# Interface mutations in a minibinder against enterobactin synthase component D

The binder covered a surface of enterobactin synthase component D, from Enterobacteriaceae, made of β-strands and their flanking loops. The starting design, a 69-residue minibinder, paired its first strand with a target strand and laid two helices against the neighboring side chains.

Target sequence: MGEKRLPAIGDRRQPLWPTPWFGSISHCGQRALAVIADRPVGVDIERRFTPQLAAELESSIISPAEKTALLRSGLPYPLALTLAFSAKESGFKACHPDVQAGVGFNDFTLAAIKEGNLRLRLSTVEYRLQWIQAGEYIITLCAP

Starting binder: QEFKFYVFGKTDETSEALKELAKRIVKDYGIKIKELFPYNPDASNSGLTAEEAEEILKEIIKEELEEEQ

The two are predicted to dock like this:
Amino acid sequence: MGEKRLPAIGDRRQPLWPTPWFGSISHCGQRALAVIADRPVGVDIERRFTPQLAAELESSIISPAEKTALLRSGLPYPLALTLAFSAKESGFKACHPDVQAGVGFNDFTLAAIKEGNLRLRLSTVEYRLQWIQAGEYIITLCAP
Amino acid sequence: QEFKFYVFGKTDETSEALKELAKRIVKDYGIKIKELFPYNPDASNSGLTAEEAEEILKEIIKEELEEEQ
């Protein structure tokens, strides 16, 4: 929360979970969330960007084509961009480690945003994600 | 096919949102979800940082998973 520079996608070192489990953990403020599964999974929680931060981070998170999708989402733009950021973080964390190498935010394409779900594409692979707003927070979940 | 959901922090709108996401996964995929108690920080919570909460949660989850082996 409140950090002035956008963290790189893939945040920090991922935990190693005992076989056969996959997992993803995320924190924001004084909260932590985790999802553990017998298949790849990513979870992320983010606090809504301020308008100023959204303007500063936009080009690091999305392409101009993706901005059109965000503007049509029905969400205030800073929140829509927060959703895009969180979705790409969750998608990244759900990817196989071989895929994660060399992948950044603009390698993901946000394809569709609907109430509670969205689609994210990386190369030829498409991910369906679930998302929800909780006050000033967005939570995204990717379980390919 | 199994999902486990954990939350650390005060029970609030965030924990309820995670429960709603868990319900959507069951609905969308038709898989069983093993819903675990969220951690209740009230007994030990007194200003933990998010990073400290994350580390505690990681260790508890790893211990549970190893016991299932």
């Amino acid at each position: 929360m409140g950090e002035k520079r956008l963290p790189a996608i893939g945040d920090r070192r991922q935990p190693l979970w005992p076989t056969p489990w996959f997992g993803s953990i995320s924190h924001c403020g004084q909260r932590a969330l985790a999802v553990i599964a017998d298949r790849p999974v990513g979870v992320d929680i983010e606090r809504r960007f301020t308008p100023q931060l959204a303007a500063e981070l936009e080009s690091s998170i999305i392409s101009p084509a993706e901005k059109t999708a965000l503007l049509r989402s029905g969400l205030p733009y800073p929140l829509a961009l927060t959703l895009a950021f969180s979705a790409k973080e969750s998608g990244f964390k759900a990817c196989h480690p071989d895929v994660q190498a060399g992948v950044g935010f603009n390698d993901f394409t946000l394809a569709a945003i609907k109430e509670g779900n969205l689609r994210l594409r990386l190369s030829t692979v498409e991910y369906r994600l679930q998302w929800i707003q909780a006050g000033e927070y967005i939570i995204t979940l990717c379980a390919p | 096919q199994e999902f486990k959901f954990y939350v650390f922090g005060k029970t609030d709108e965030t924990s309820e949102a995670l429960k709603e996401l868990a319900k959507r996964i069951v609905k969308d995929y038709g898989i069983k979800i093993k819903e675990l108690f969220p951690y209740n920080p009230d007994a030990s919570n007194s200003g933990l940082t998010a990073e400290e909460a994350e580390e505690i949660l990681k260790e508890i989850i790893k211990e549970e998973l190893e016991e299932e082996q």

All structures, and every judgment that a mutation raised, lowered or preserved binding, came from computation rather than measurement. Each variant was made from and compared with the best design so far, called the parent. Residues belong to the binder unless assigned to the target.

## A17L and R24T

A17L with R24T likely disfavored complex formation. In the first helix, A17 had rested on target I132, while R24 had hydrogen-bonded to the backbone of target G116 and W131. Neither replacement held a steady contact, perhaps because leucine was too bulky and threonine too short.

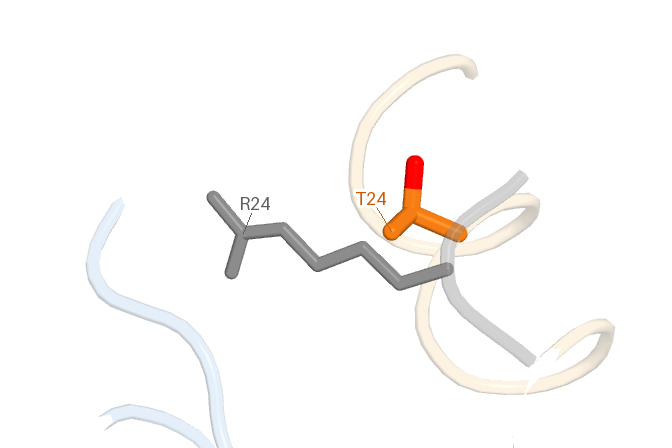
R24T is shown with the old binder laid onto the new pose, the old side chain gray and the new one orange, and no target residue (otherwise blue) near enough to draw. Here and below, any dashes link polar atoms that lie close in one sampled model; only those that persist from model to model count as bonds in the text.

## Q1K and K4Y

In the Q1K/K4Y variant, the predicted interaction was greatly weakened. The Q1 backbone had bonded to target D38, and K4 had lain against target W21 and I36. The variant could not be placed reliably, leaving the cause unresolved.

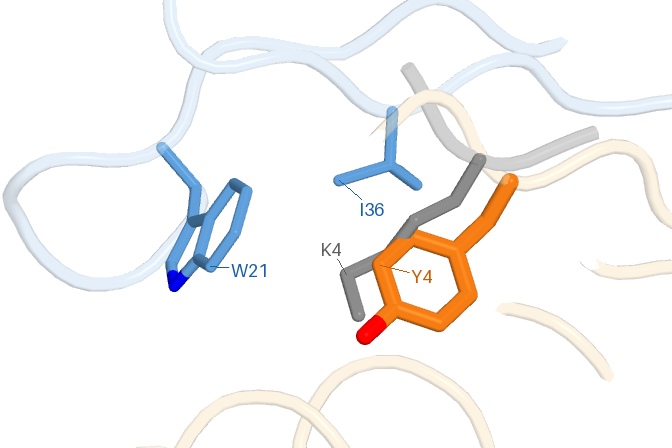
K4Y is shown with target W21 and I36.

## G9N and R24N

G9N with R24N was predicted to weaken binding, and no dependable pose emerged. G9, in a loop, had only grazed target Q30. Asparagine may have strained that loop or, at position 24, fallen short of the target backbone that arginine reached.

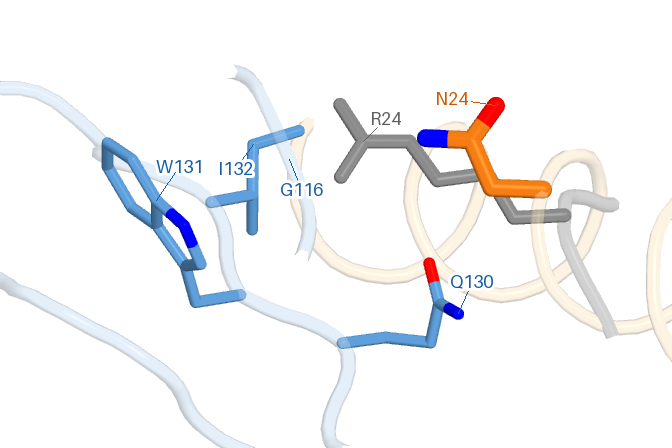
R24N is shown with target G116, Q130, W131 and I132.

## E2N and T14I

With E2N and T14I, the modelled complex seemed more tightly bound. N2 preserved the contacts with target W21 and D38. Whereas T14 had leaned only on target R31, I14 also reached target I45, Y137 and I139. Covering this hydrophobic patch plausibly helped, although the mutations were not separated. Both were carried forward.

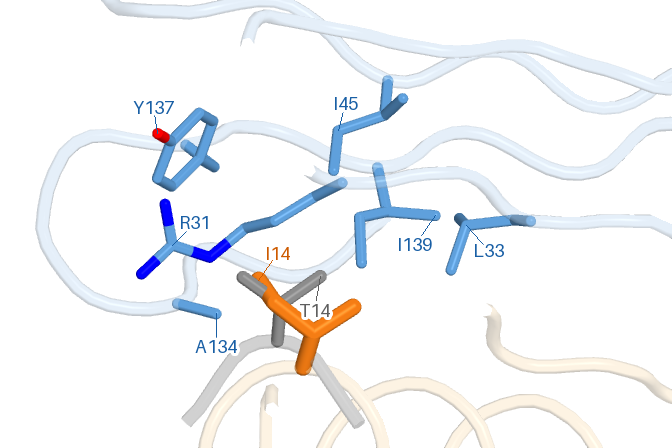
T14I is shown with target R31, I45, Y137 and I139.

## K32R and P38V

For the binder carrying K32R and P38V, predicted association was disfavored relative to the parent. Neither position 32, in a loop, nor 38, in the second strand, steadily touched the target before or after, so the contacts offered no explanation.

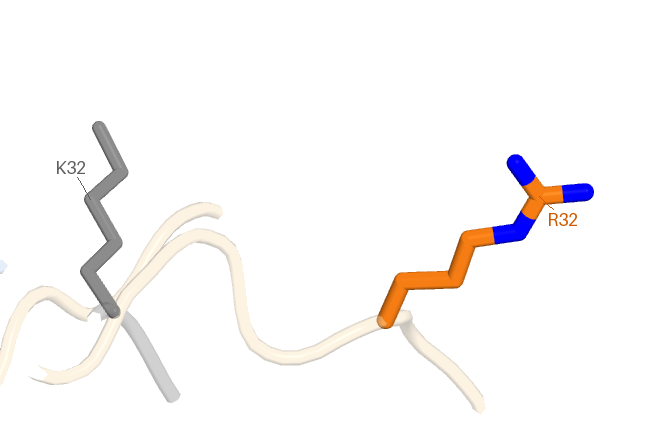
K32R is shown with the old binder laid onto the new pose and no target residue nearby.

## N2D and Y6F

N2D with Y6F likely disfavored complex formation. D2 retained the contacts with target W21 and D38, and F6 those with target A34 and I36, while E54 stopped packing against target H27. The added negative charge near target D38 or the missing hydroxyl may have contributed.

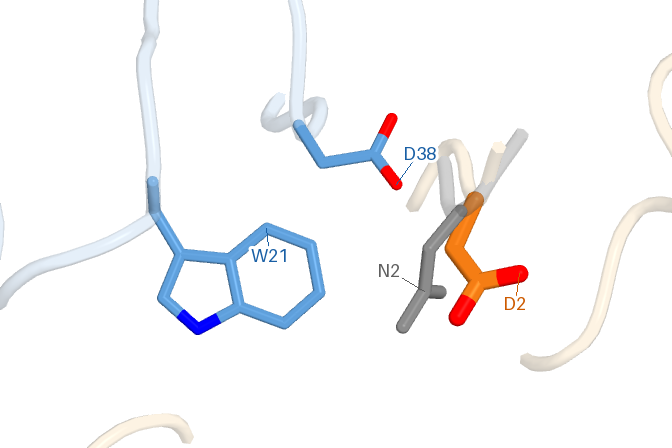
N2D is shown with target W21 and D38.

## K4H and E54L

In the K4H/E54L variant, the computed interaction was much weaker. H4 behaved like the lysine it replaced. L54, in the second helix, still touched target I25 and H27 but lacked glutamate's hydrogen bond to that histidine, a possible source of the loss.

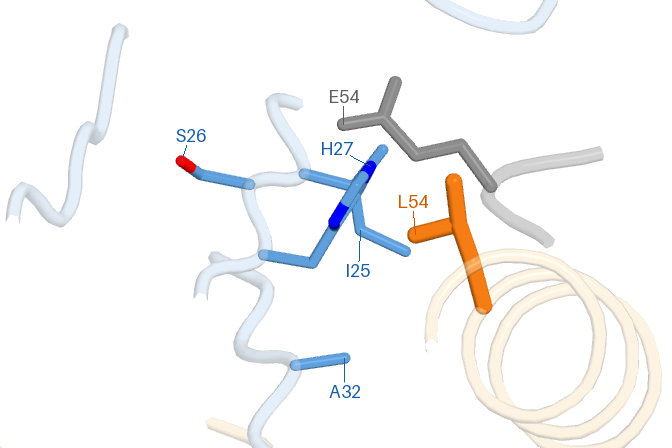
E54L is shown with target I25, S26, H27 and A32.

## P38V and A50G

P38V with A50G improved predicted binding. V38 made no steady target contact. A50 had rested on target H27, whereas G50 formed a backbone hydrogen bond with target G29. E54 gained a bond to the backbone of target H27, and the F8 backbone bonded to target R31. Removing the methyl group may have let the second helix settle closer. Both mutations entered the parent.

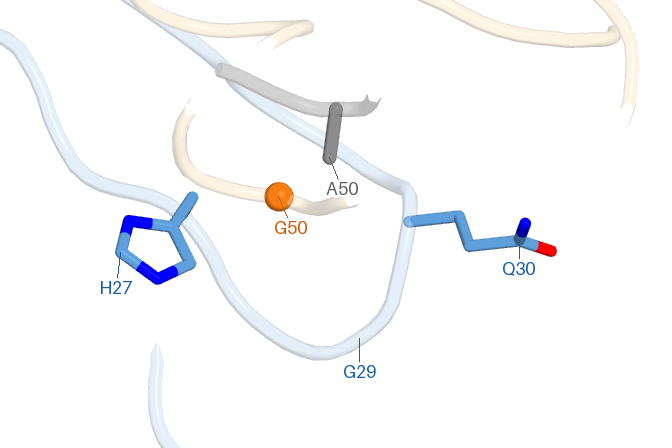
A50G is shown with target H27, G29 and Q30, the old binder laid onto the new pose.

## I14M and A17Q

With I14M and A17Q, the modelled complex seemed far more loosely bound. M14 retained target R31 and Y137 but lost target I45, and Q17 met target A134 instead of I132. Both longer side chains may have fitted poorly beneath the first helix.

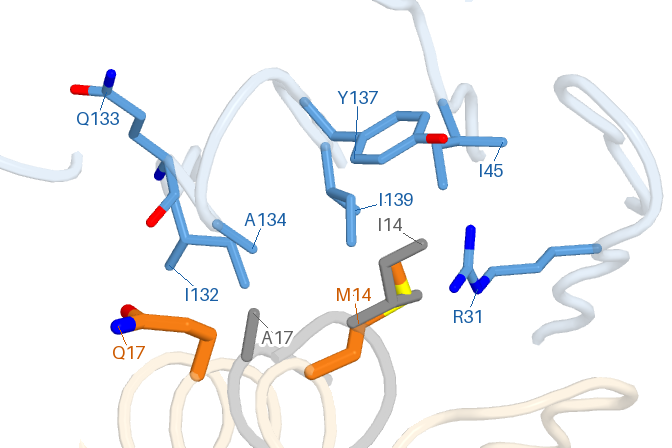
I14M and A17Q are shown with target R31, I45, I132, A134 and Y137.

## I14F and Q69F

For the binder carrying I14F and Q69F, predicted association was strongly disfavored relative to the parent. F14 exchanged target Y137 for A134 and I139, suggesting that the ring sat differently in the patch. At the C-terminus, F69 lost glutamine's hydrogen bond to the backbone of target T19.

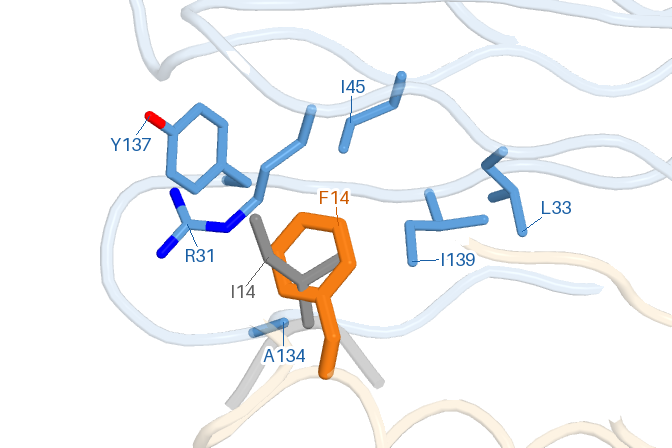
I14F is shown with target R31, I45, A134, Y137 and I139.

## Q1R and I61K

Q1R with I61K was predicted to disfavor complex formation sharply, and its placement was uncertain. Q1 had bonded to target R39, and I61 had nestled against target W17 and I36, a nonpolar setting where a charged lysine would probably be costly.

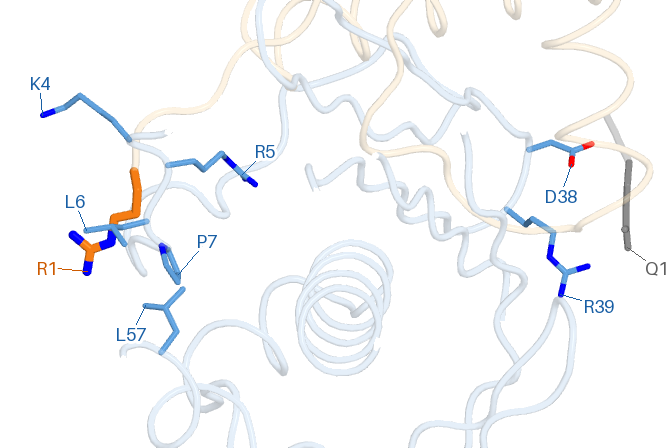
Q1R is shown on the parent's pose, with target residues including R5, D38 and R39.

## N2E and I14T

In the N2E/I14T variant, which restored two starting residues, the predicted interaction was greatly weakened. The binder adopted a different pose, with E2 merely brushing target Q30 and T14 lacking steady contact. This was consistent with a nonpolar residue at 14 anchoring the helix.

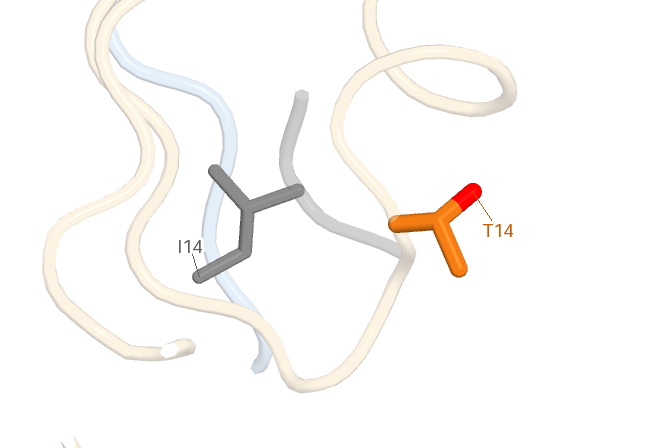
I14T is shown with the old binder laid onto the new pose and no target residue in range.

## A17Q and G47N

A17Q with G47N weakened computed binding. Position 47 remained at the fringe of target Q30, while Q17 again traded target I132 for A134. The recurrence suggested that a small side chain suited position 17, although A17Q was never tested alone.

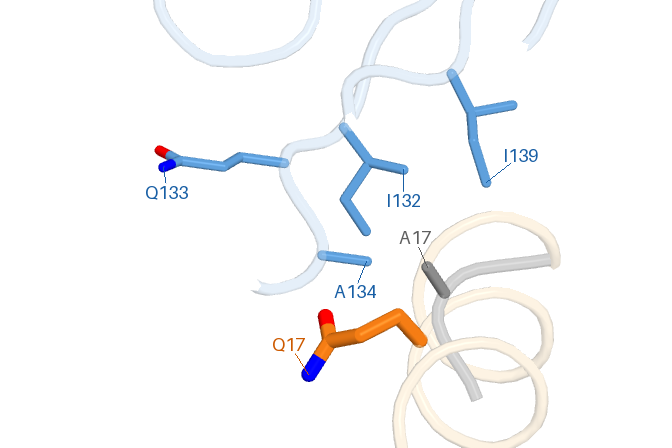
A17Q is shown with target I132, Q133, A134 and I139.

## N2D and I14T

With N2D and I14T, the modelled complex seemed much more loosely bound and had no reliable geometry. Polar threonine may have covered target I45 and Y137 poorly, and aspartate may have repelled target D38.

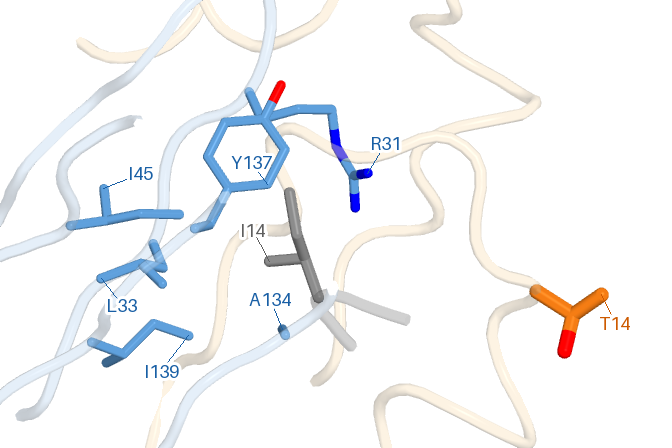
I14T is shown on the parent's pose, with target R31, I45, Y137 and I139.

## K4I and V7I

For the binder carrying K4I and V7I, computed association was heavily disfavored relative to the parent. I4 kept the backbone pairing with target I36 but lost target W21. I7 gave up valine's contact with target L33 and only skimmed target A32. Added hydrophobicity apparently could not substitute for fit along this strand.

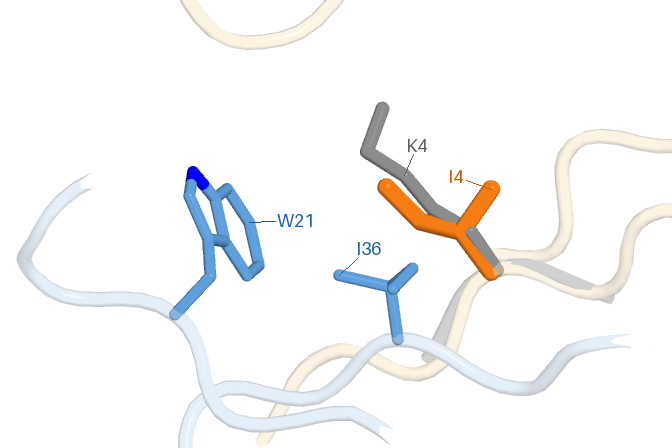
K4I is shown with target W21 and I36.

## R24Q and L48F

R24Q with L48F likely disfavored complex formation. F48 kept its backbone bond to target Q30 and added packing there. Q24, however, lost the bonds to the backbone of target G116 and W131, presumably for lack of arginine's reach.

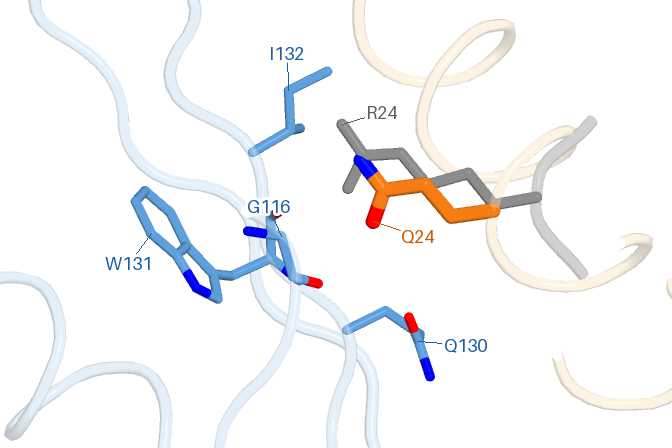
R24Q is shown with target G116, Q130, W131 and I132.

## K4R and I14V

In the K4R/I14V variant, the predicted interaction was roughly preserved. R4 still met target W21 and I36, and V14 still touched target R31, I45 and Y137, as expected of conservative mutations. F8 lost contacts with target R31 and A32, suggesting that the same losses had not been decisive in earlier variants. The parent was retained.

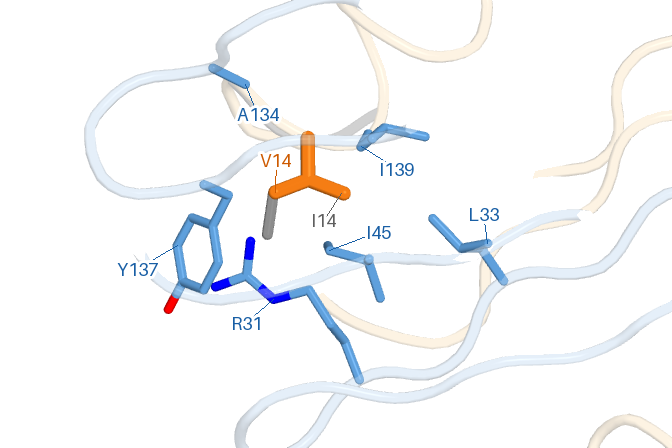
I14V is shown with target R31, I45, Y137 and I139.

## I31V and E35S

I31V with E35S improved predicted binding. Neither position had steadily touched the target, but the pose shifted so that V31 met target R39 and the S35 backbone paired with target I36. The second strand thereby took over the pairing from the first, and N2 lost its backbone pairing with target D38. L18 gained target I139, and L21 gained target T140 and L141. Which mutation drove the rearrangement was unclear, and both were kept.

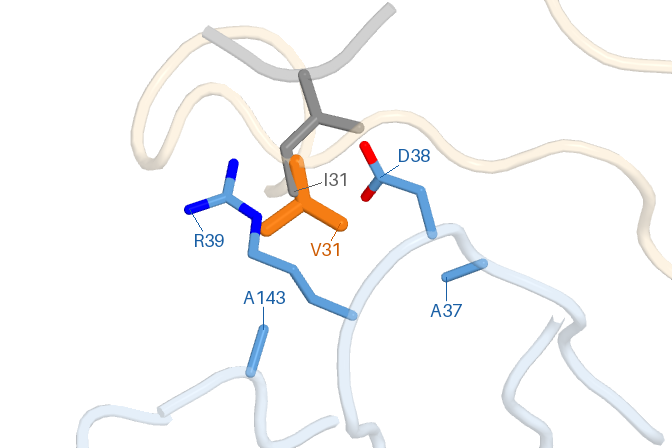
I31V is shown with target A37, D38, R39 and A143, the old binder laid onto the new pose.

## The design combining E2N, T14I, I31V, E35S, P38V and A50G

This design was the best overall. Its interface was modelled with confidence, and it was predicted to bind far better than the starting design.

Final binder: QNFKFYVFGKTDEISEALKELAKRIVKDYGVKIKSLFVYNPDASNSGLTGEEAEEILKEIIKEELEEEQ

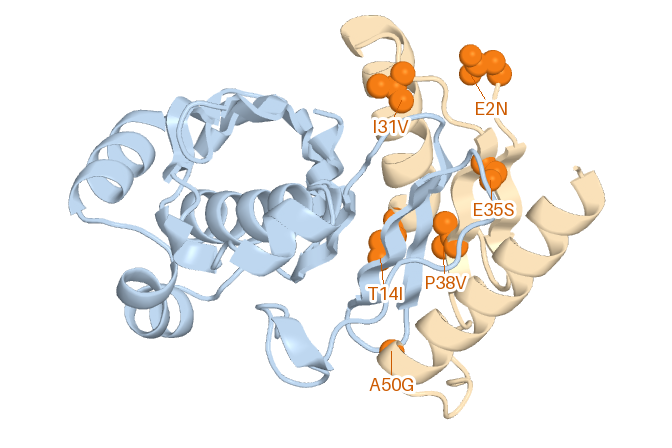
The final complex is shown with the target pale blue, the binder pale orange and the mutated side chains as orange spheres.

## What the predictions favored

The predictions favored a strand paired with the target backbone from A32 to D38. In the final pose, binder residues 32 to 39 filled this role, with nonpolar L36, F37 and V38 covering target L33 to I36 and the long K34 side chain lying on target W21.

In the first helix, the preferred residue at 14 was β-branched and nonpolar, either isoleucine or valine, facing target I45 and Y137. It was accompanied by a small alanine at 17, leucines at 18 and 21 on the target sheet, and an arginine at 24 long enough to reach the backbone of target W131. In the second helix, the favored design placed glycine at 50 beside target G29, a hydrogen-bonding glutamate at 54 against target H27, and nonpolar I61 and L65 on target W17 and W21, respectively.

Because mutations came in pairs, individual preferences remained inferences. Within that limit, the predictions argued against threonine, methionine or phenylalanine at 14, larger residues at 17, shorter ones at 24, a nonpolar residue at 54 and a charge at 61.